Researcher: The target is the archaeal sulfur carrier protein CysO: MKIREIYVRFFGIISSETGHKEIKISTDAKNIGELIVEVCNKYDNLKKRLLSSEDSVLNRHVRCYVNGMDIRLIREYKTRLMDGDKILFLVSFQGG

The starting binder is a nanobody: QVQLQESGGGLVQAGGSLRLSCAAAGRTSGINVVGWFRQAPGKEREFVGTMDWRSGETYYADSVKGRFIISRDNAKNTVYLQMNSLKPEDTAVYYCAAEVFDRGERTWDDYWGQGTQVTVSS

This is the structural model for those sequences.
């Protein structure tokens, strides 16, 4: 079991509504999917903003970046975590 | 480093329109998102809207949705805030801000403009 130190950052409506700008988390999560669940279990106001009605699935308007790269361009929820990774969540939405 | 400069603020009558600009200069390749925020006298700074720098996706606060439109110039590093149907409660200093991933430092950083005053008279 490998413990990683991960930095999770927020911008826009997420940081404004929740009051969280950056959190540092020590975690054994292997990928972004596991990290999301852990963060949302720890911070209820982040859970309400980040997740859809399904506890492990991001709201369709939420974007997640790892070290500047959108996880949709990597492996989405299976994107592996490395020690020191810098994560950003924000809401963005282009209406249909 | 990224430098942001707002312009276009001023005095306008209720029901009117005004367009703000936010010009980005410097190391702009790392910009992920640009946002608009505002602060009225005696109030906390509040979110207005964001635009994802690459995709152009936007998101707005409920208080301005349908009245404010964020856009960008395809040829320039400039983001606009078109404000329509202005109300006295839209009076505030408006700021643009960018969230940037610095590949050299491997950090997310915020950059803020100086602000531009918008005053909506009744």
């Amino acid at each position: 079991m490998k413990i990683r130190e991960i930095y999770v950052r927020f911008f826009g409506i997420i940081s404004s509504e929740t009051g969280h700008k950056e959190i540092k988390i020590s975690t054994d999560a292997k990928n972004i999917g596991e990290l999301i669940v852990e963060v949302c279990n720890k911070y209820d106001n982040l859970k309400k903003r980040l997740l859809s009605s399904e506890d492990s699935v991001l709201n369709r308007h939420v974007r997640c970046y790892v070290n500047g790269m959108d996880i949709r361009l990597i492996r989405e929820y299976k994107t592996r975590l490395m020690d020191g990774d810098k994560i950003l969540f924000l809401v963005s939405f282009q209406g249909g | 480093q990224v430098q942001l400069q707002e312009s276009g603020g001023g005095l306008v009558q209720a029901g009117g329109s005004l367009r703000l600009s936010c010009a980005a200069a410097g190391r702009t390749s790392g910009i992920n998102v640009v946002g608009w925020f505002r602060q009225a006298p005696g109030k906390e700074r509040e979110f207005v809207g964001t635009m994802d720098w690459r995709s152009g996706e936007t998101y707005y606060a409920d208080s301005v949705k349908g009245r404010f439109i964020i856009s960008r110039d395809n040829a320039k590093n400039t983001v606009y805030l078109q404000m329509n149907s202005l109300k006295p409660e839209d009076t505030a200093v408006y700021y643009c801000a960018a969230e940037v991933f610095d590949r050299g430092e491997r950090t997310w950083d915020d950059y803020w403009g100086q602000g531009t005053q918008v005053t909506v008279s009744s």

Where do they meet?

Modeller: The binder covers a hydrophobic patch formed by target Phe11, Ile13, Leu88 and Leu90, bordered by positively charged target residues including Arg9, Lys21 and Arg63. CDR2 and CDR3 supply most of the contacts, helped by CDR1 and the framework. Numbering runs sequentially along each chain, with no antibody scheme. All the complexes are models, and the binding outcomes are predicted from them, not measured.

Researcher: What does p.Asp52Val/p.Arg106Gln do?

Modeller: Binder Asp52 hydrogen-bonds to target Tyr65 and rests against Ser92, while the backbone of binder Arg106 bonds to target Lys86. Predicted affinity decreases sharply, and no reliable pose emerges. Valine cannot make the bond to the tyrosine, a plausible cost, but the two substitutions cannot be judged separately.

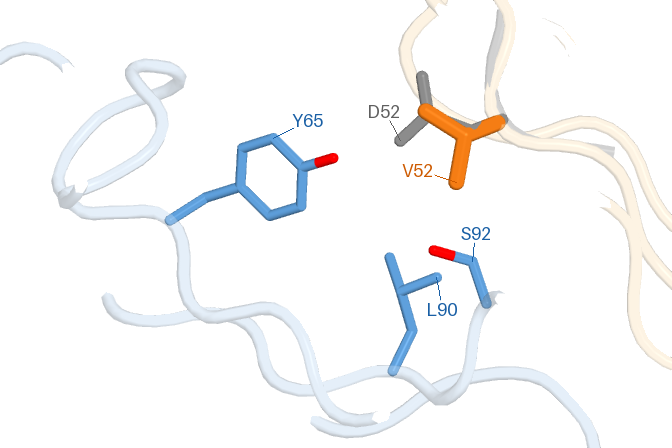
The p.Asp52Val substitution, laid onto the earlier design's pose, with the old side chain gray, the new one orange and target Tyr65, Leu90 and Ser92 blue. Dashes in these pictures mark polar contacts in a single prediction; the text counts only contacts that most of the models share.

Researcher: And p.Tyr59Phe, in CDR2?

Modeller: The tyrosine lies against target Ile13 and Val91 and hydrogen-bonds to Arg49. Predicted affinity is essentially unchanged, so the starting design stays. Phenylalanine loses the bond, keeps both hydrophobic contacts and adds target Ser92 and Phe93. The ring seems to matter more than its hydroxyl.

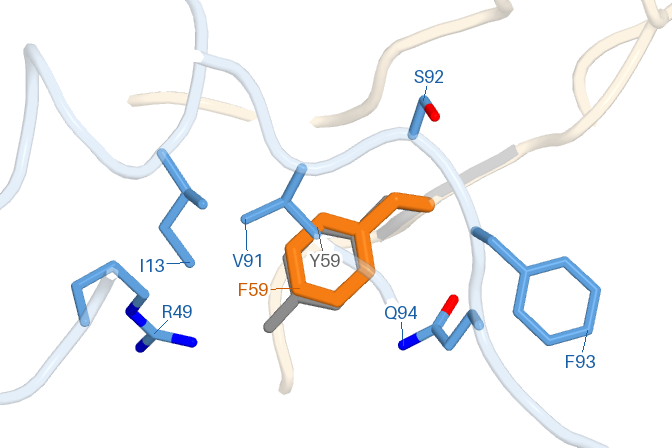
The p.Tyr59Phe substitution beside target Ile13, Arg49 and Val91.

Researcher: What about p.Tyr59Arg?

Modeller: This replaces the same ring on target Ile13 and Val91. There is a large decrease in predicted affinity, with no dependable pose. A flexible, positive side chain probably suits neither those hydrophobic residues nor nearby target Arg49.

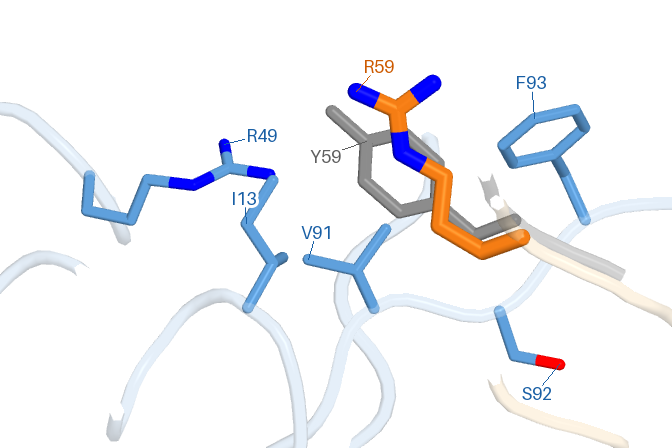
The p.Tyr59Arg substitution with target Ile13, Arg49 and Val91.

Researcher: How does p.Gly56Leu/p.Glu57Ile fare?

Modeller: In CDR2, Gly56 has no consistent contact, while Glu57 forms a salt bridge with target Arg63, hydrogen-bonds to Ser92 and touches Phe93. Predicted affinity decreases. Isoleucine retains only target Phe93, and leucine finds no steady partner. The lost polar contacts may be responsible, though replacing glycine could also strain the loop.

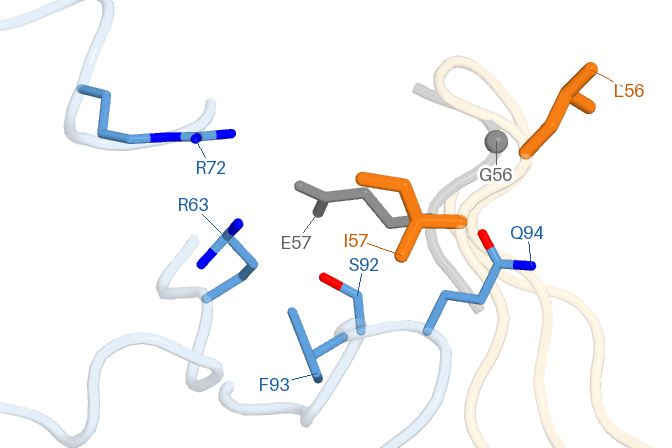
The p.Gly56Leu/p.Glu57Ile substitutions with target Arg63, Ser92 and Phe93.

Researcher: What happens with p.Asp110Val, in CDR3?

Modeller: The aspartate forms salt bridges with target Arg9 and Lys21. Predicted affinity decreases steeply, and the binder cannot be placed with confidence. Valine presumably leaves those positive charges without one of their acidic partners.

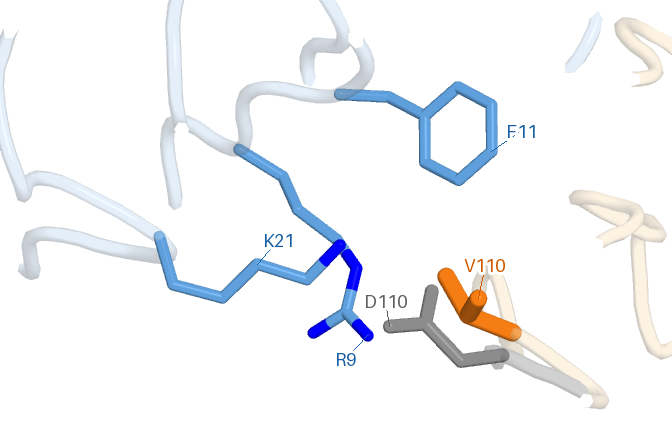
The p.Asp110Val substitution laid onto the earlier pose, with target Arg9, Phe11 and Lys21.

Researcher: And p.Glu99Gly, in the same loop?

Modeller: This glutamate also pairs with target Arg9 and Lys21, and lies along Arg9, Phe11 and Leu88. The variant shows a large decrease in predicted affinity. The pose shifts, and glycine only grazes target Phe11. Removing the side chain likely leaves a gap and loosens the loop.

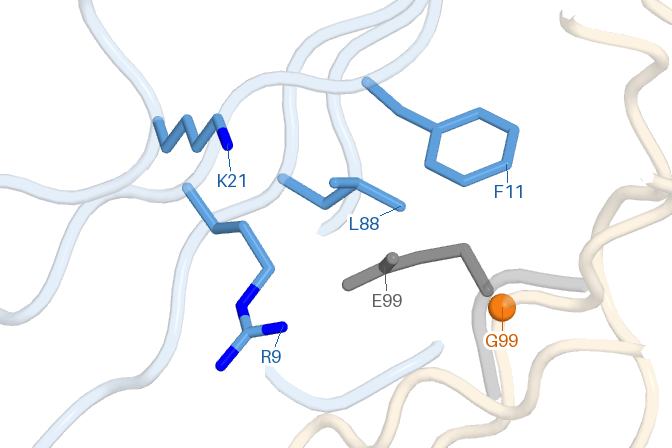
The p.Glu99Gly substitution among target Arg9, Phe11, Lys21 and Leu88.

Researcher: What comes of p.Trp108Tyr/p.Asp110Asn?

Modeller: Binder Trp108, in CDR3, contacts target Arg9, Tyr65, Gly68, Lys86 and Leu88, and hydrogen-bonds to the Lys86 backbone. Binder Asp110 bridges to target Arg9 and Lys21. Predicted affinity decreases greatly, leaving no trustworthy pose. The smaller ring, the missing charge or both could be the cause.

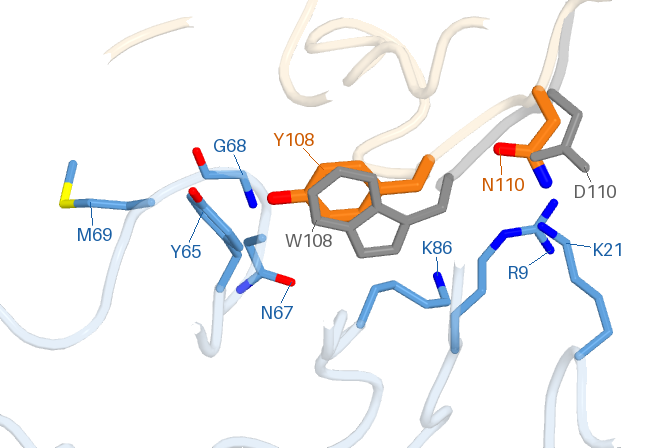
The p.Trp108Tyr/p.Asp110Asn substitutions laid onto the earlier pose, with target Arg9, Lys21, Tyr65 and Lys86.

Researcher: What about p.Gly35Gln, in CDR1?

Modeller: The glycine just brushes target Phe11. Predicted affinity decreases sharply, and the model finds no convincing pose. There is probably too little room here for a long polar side chain.

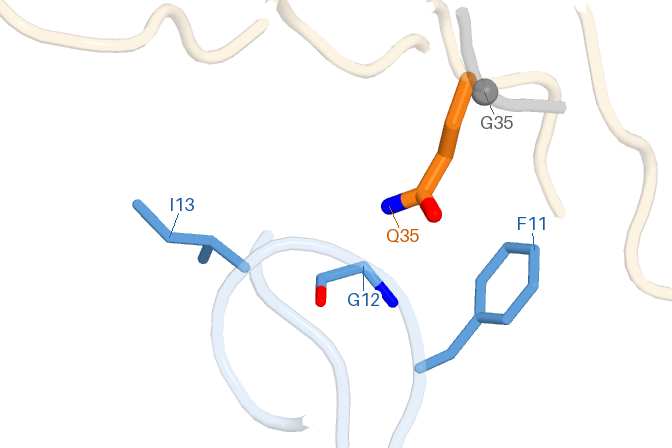
The p.Gly35Gln substitution near target Phe11, Gly12 and Ile13.

Researcher: How does p.Glu99Asp do?

Modeller: It shortens the glutamate that reaches target Arg9, Lys21, Phe11 and Leu88 by one methylene. The decrease in predicted affinity is large, and the pose is uncertain. Since the charge is preserved, the side chain's reach appears to matter.

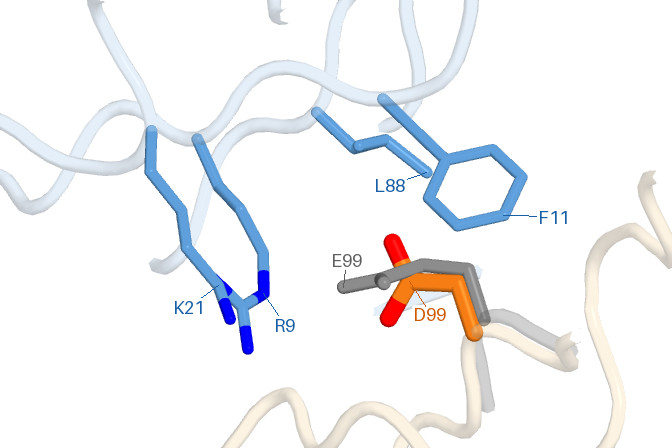
The p.Glu99Asp substitution with target Arg9, Phe11, Lys21 and Leu88.

Researcher: And p.Glu99Met?

Modeller: Here the same glutamate, with its salt bridges and packing, gives way to an uncharged chain of similar length. Predicted affinity increases, making this the best design so far. Methionine gives up the salt bridges but stays against target Phe11 and Leu88. Binder Trp108 gains a backbone hydrogen bond to target Arg9 and a contact with Ile87. Taken with glycine and aspartate, this suggests that the position needs length and hydrophobic packing more than charge.

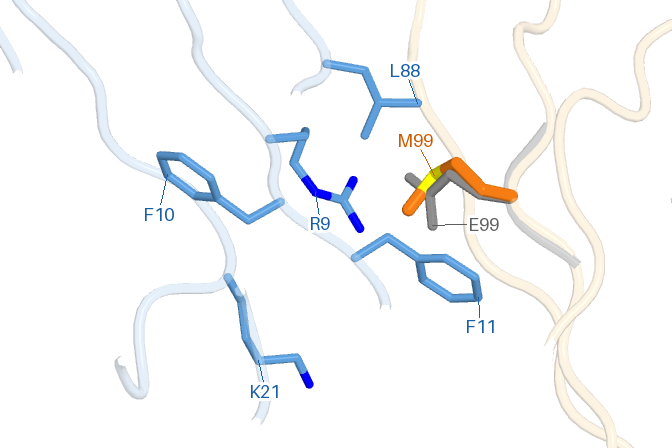
The p.Glu99Met substitution beside target Arg9, Phe11 and Leu88.

Researcher: With Met99 carried forward, what does p.Glu57Met/p.Trp108Glu do?

Modeller: Binder Glu57 pairs with target Arg63 and touches Phe93, while binder Trp108 spans the surface around target Tyr65, Lys86 and Leu88. Predicted affinity decreases heavily, with no reliable pose. Losing a salt bridge and swapping a broad ring for an acid could each contribute.

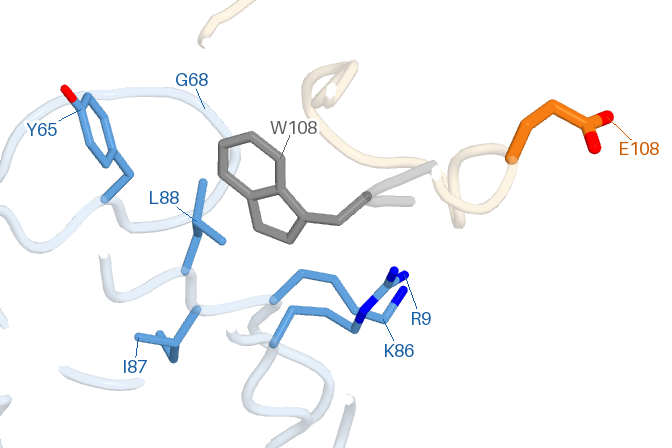
The p.Trp108Glu substitution laid onto the earlier pose, with target Tyr65, Lys86 and Leu88.

Researcher: What about p.Phe101Trp, in CDR3?

Modeller: The phenylalanine rests on target Asn67, Gly68 and Lys86. This variant brings an increase in predicted affinity and becomes the best design so far. Tryptophan keeps those contacts and adds a hydrogen bond to the backbone of target Asn67. Its ring nitrogen offers a donor that phenylalanine lacks, which likely explains the gain.

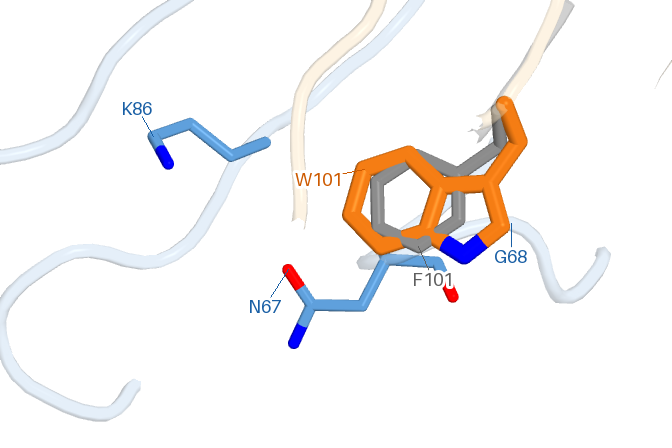
The p.Phe101Trp substitution against target Asn67, Gly68 and Lys86.

Researcher: On top of Met99 and Trp101, how does p.Val33Ala/p.Asp110Glu fare?

Modeller: Val33, in CDR1, touches target Phe11 and Leu90, and binder Asp110 now bridges only to target Arg9. Predicted affinity increases, and both substitutions join the best design so far. Alanine keeps valine's partners, while glutamate pairs with both target Arg9 and Lys21 and leans on Phe11. Elsewhere, binder Glu57 regains its hydrogen bond to target Ser92, and binder Trp108 loses its backbone bond to target Arg9. The longer acid's reach is a plausible reason, but neither substitution is assessed alone.

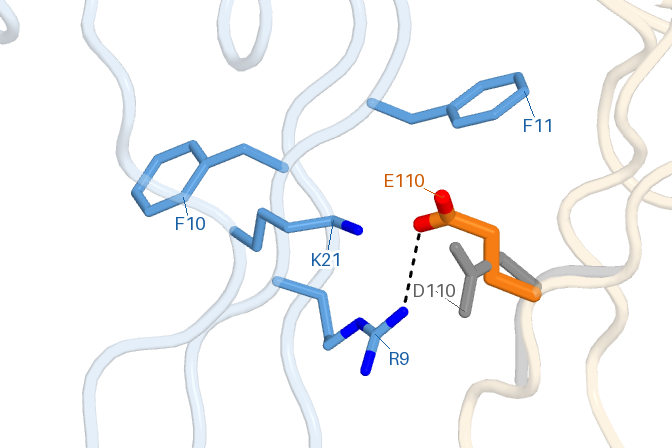
The p.Asp110Glu substitution with target Arg9, Phe11 and Lys21.

Researcher: What does p.Trp108Tyr do by itself?

Modeller: The tryptophan covers target Arg9, Tyr65, Gly68 and Lys86 through Leu88, bonding to the Lys86 backbone. Predicted affinity decreases. Tyrosine keeps most of that packing and makes hydrogen bonds with target Arg9 and the backbones of Tyr65 and Gly68, but loses the Tyr65 packing and the Lys86 bond. The larger ring's fit apparently outweighs the new bonds.

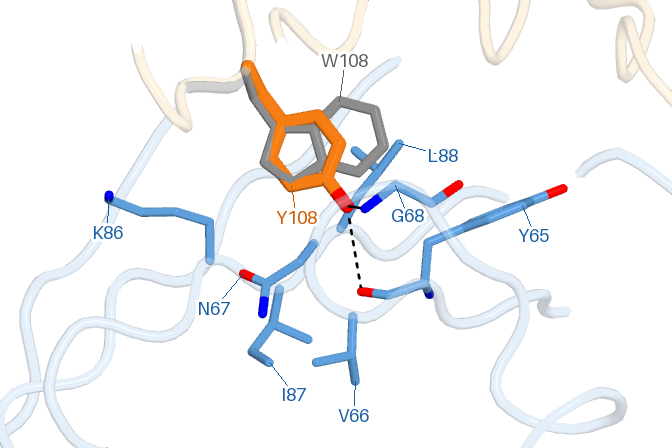
The p.Trp108Tyr substitution among target Tyr65, Gly68, Lys86 and Leu88.

Researcher: And p.Tyr59Phe in this background?

Modeller: The tyrosine now contacts target Ile13, Val91, Phe93 and Gln94, still bonding to Arg49. Predicted affinity holds about level, and tyrosine stays. Phenylalanine sits against target Ile13, Val91, Ser92 and Gln94, again suggesting that the hydroxyl is dispensable.

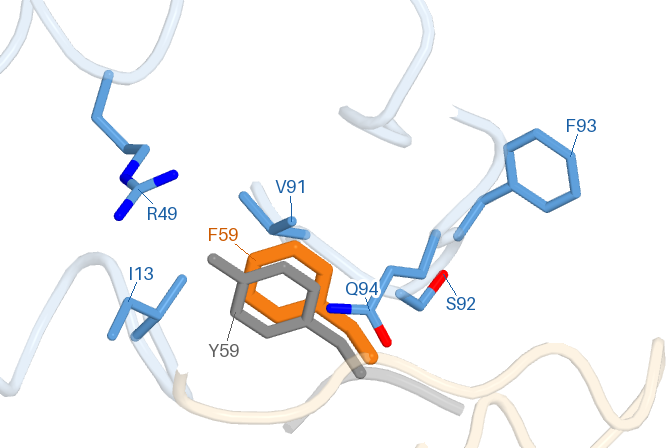
The p.Tyr59Phe substitution with target Ile13, Arg49, Val91 and Gln94.

Researcher: What about p.Thr50Ser, in CDR2?

Modeller: The threonine touches target Phe11. Predicted affinity hardly moves, so the substitution is not kept. Serine only skims target Val91. Binder Asp52 gains a hydrogen bond to target Ser92 as binder Ala33 loses target Leu90, and these small changes may cancel out.

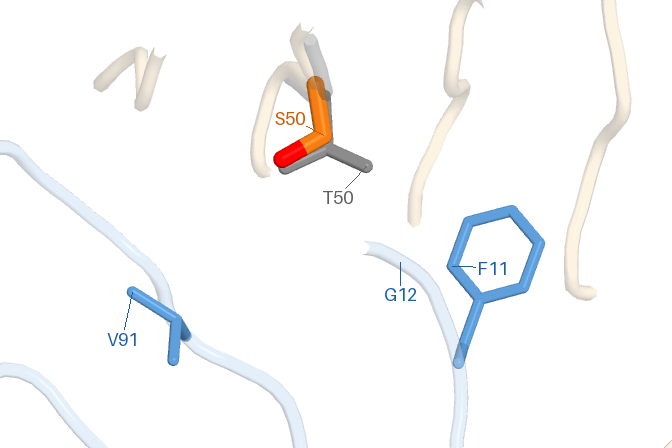
The p.Thr50Ser substitution near target Phe11, Gly12 and Val91.

Researcher: And p.Thr107Ser, in CDR3?

Modeller: This threonine makes only glancing contact with target Lys86. There is no appreciable change in predicted affinity, and threonine remains. Serine has no consistent partner, so the missing methyl group probably contributes little.

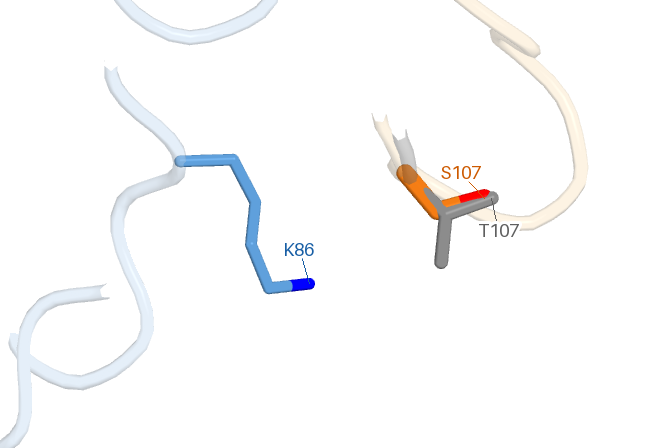
The p.Thr107Ser substitution near target Lys86.

Researcher: What happens with p.Arg54Tyr/p.Ala97Tyr?

Modeller: Arg54, in CDR2, scarcely reaches target Gly68, and Ala97, in CDR3, sits against target Phe11. Predicted affinity decreases sharply. Binder Tyr54 makes no steady contact. Binder Tyr97 still meets target Phe11, but binder Phe37 loses it, and binder Ala33 and Asp52 lose their packing with target Leu90 and Ser92, respectively. A bulky ring at 97 may crowd the interface, although this variant does not isolate it.

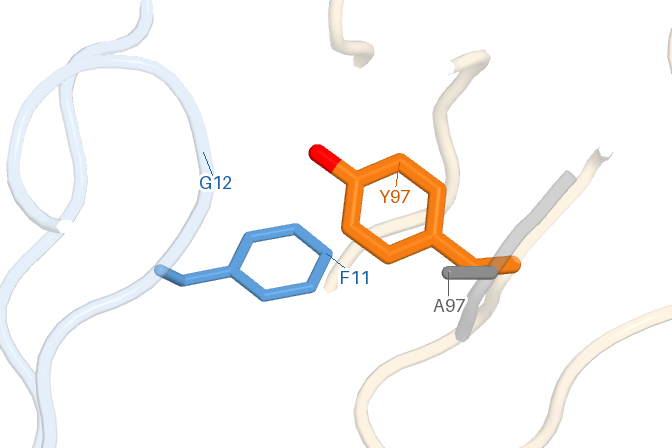
The p.Ala97Tyr substitution beside target Phe11 and Gly12.

Researcher: How does p.Tyr59Trp do?

Modeller: It replaces the tyrosine that lies on target Ile13, Val91, Phe93 and Gln94 and bonds to Arg49. A large decrease in predicted affinity follows. The pose shifts, with tryptophan hydrogen-bonding to target His61 and lying against His61, Arg63 and Ser92. Binder Phe47 loses target Ile13, binder Thr50 loses target Phe11, and binder Asp52 comes close to the like charge of target Asp70. The ring seems too large for the tyrosine's place.

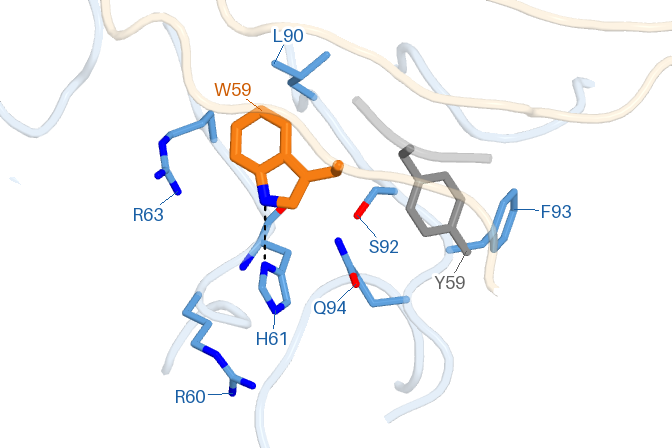
The p.Tyr59Trp substitution with target His61, Arg63 and Ser92.

Researcher: Which design is best overall?

Modeller: The one carrying p.Val33Ala/p.Glu99Met/p.Phe101Trp/p.Asp110Glu. Its predicted affinity is far above that of the starting design, and its interface is modelled with confidence.

Its sequence is: QVQLQESGGGLVQAGGSLRLSCAAAGRTSGINAVGWFRQAPGKEREFVGTMDWRSGETYYADSVKGRFIISRDNAKNTVYLQMNSLKPEDTAVYYCAAMVWDRGERTWDEYWGQGTQVTVSS

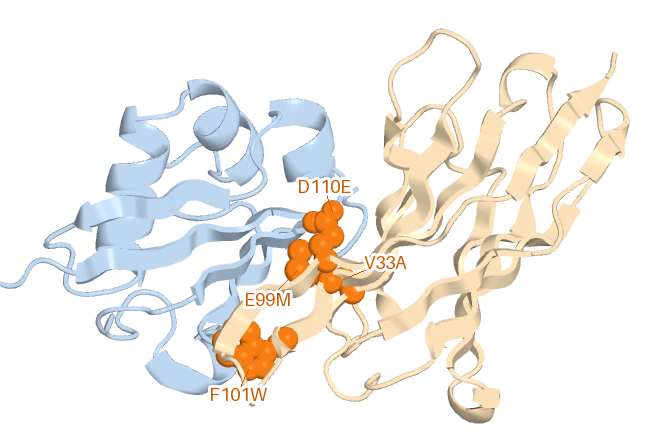
The whole final complex, with the target pale blue, the binder pale orange and the side chains that differ from the start as orange spheres.

Researcher: So what does CysO want from a binder?

Modeller: The predictions favor close hydrophobic packing on target Phe11 and Leu88, with acids for the positive charges around them. In the binder's CDR3, that means a long nonpolar methionine at 99, and tryptophans at 101 and 108, which combine packing with hydrogen bonds to the target's backbone. They also favor an acid at 110, facing target Arg9 and Lys21, though glutamate's advantage there is seen only together with alanine at 33.

In CDR2, they favor tyrosine or phenylalanine at 59, against target Ile13 and Val91. Binder Asp52 and Glu57 look worth keeping for target Tyr65 and Arg63, on the evidence of paired substitutions. Framework Phe37 and Phe47 cover target Phe11 through Ile13, and serine serves about as well as threonine at binder positions 50 and 107.

The changes to avoid in the binder, by these predictions, are a short side chain at 99, a smaller ring at 108, loss of charge at 110, arginine or tryptophan at 59, and added bulk next to target Phe11 at 35 and possibly 97.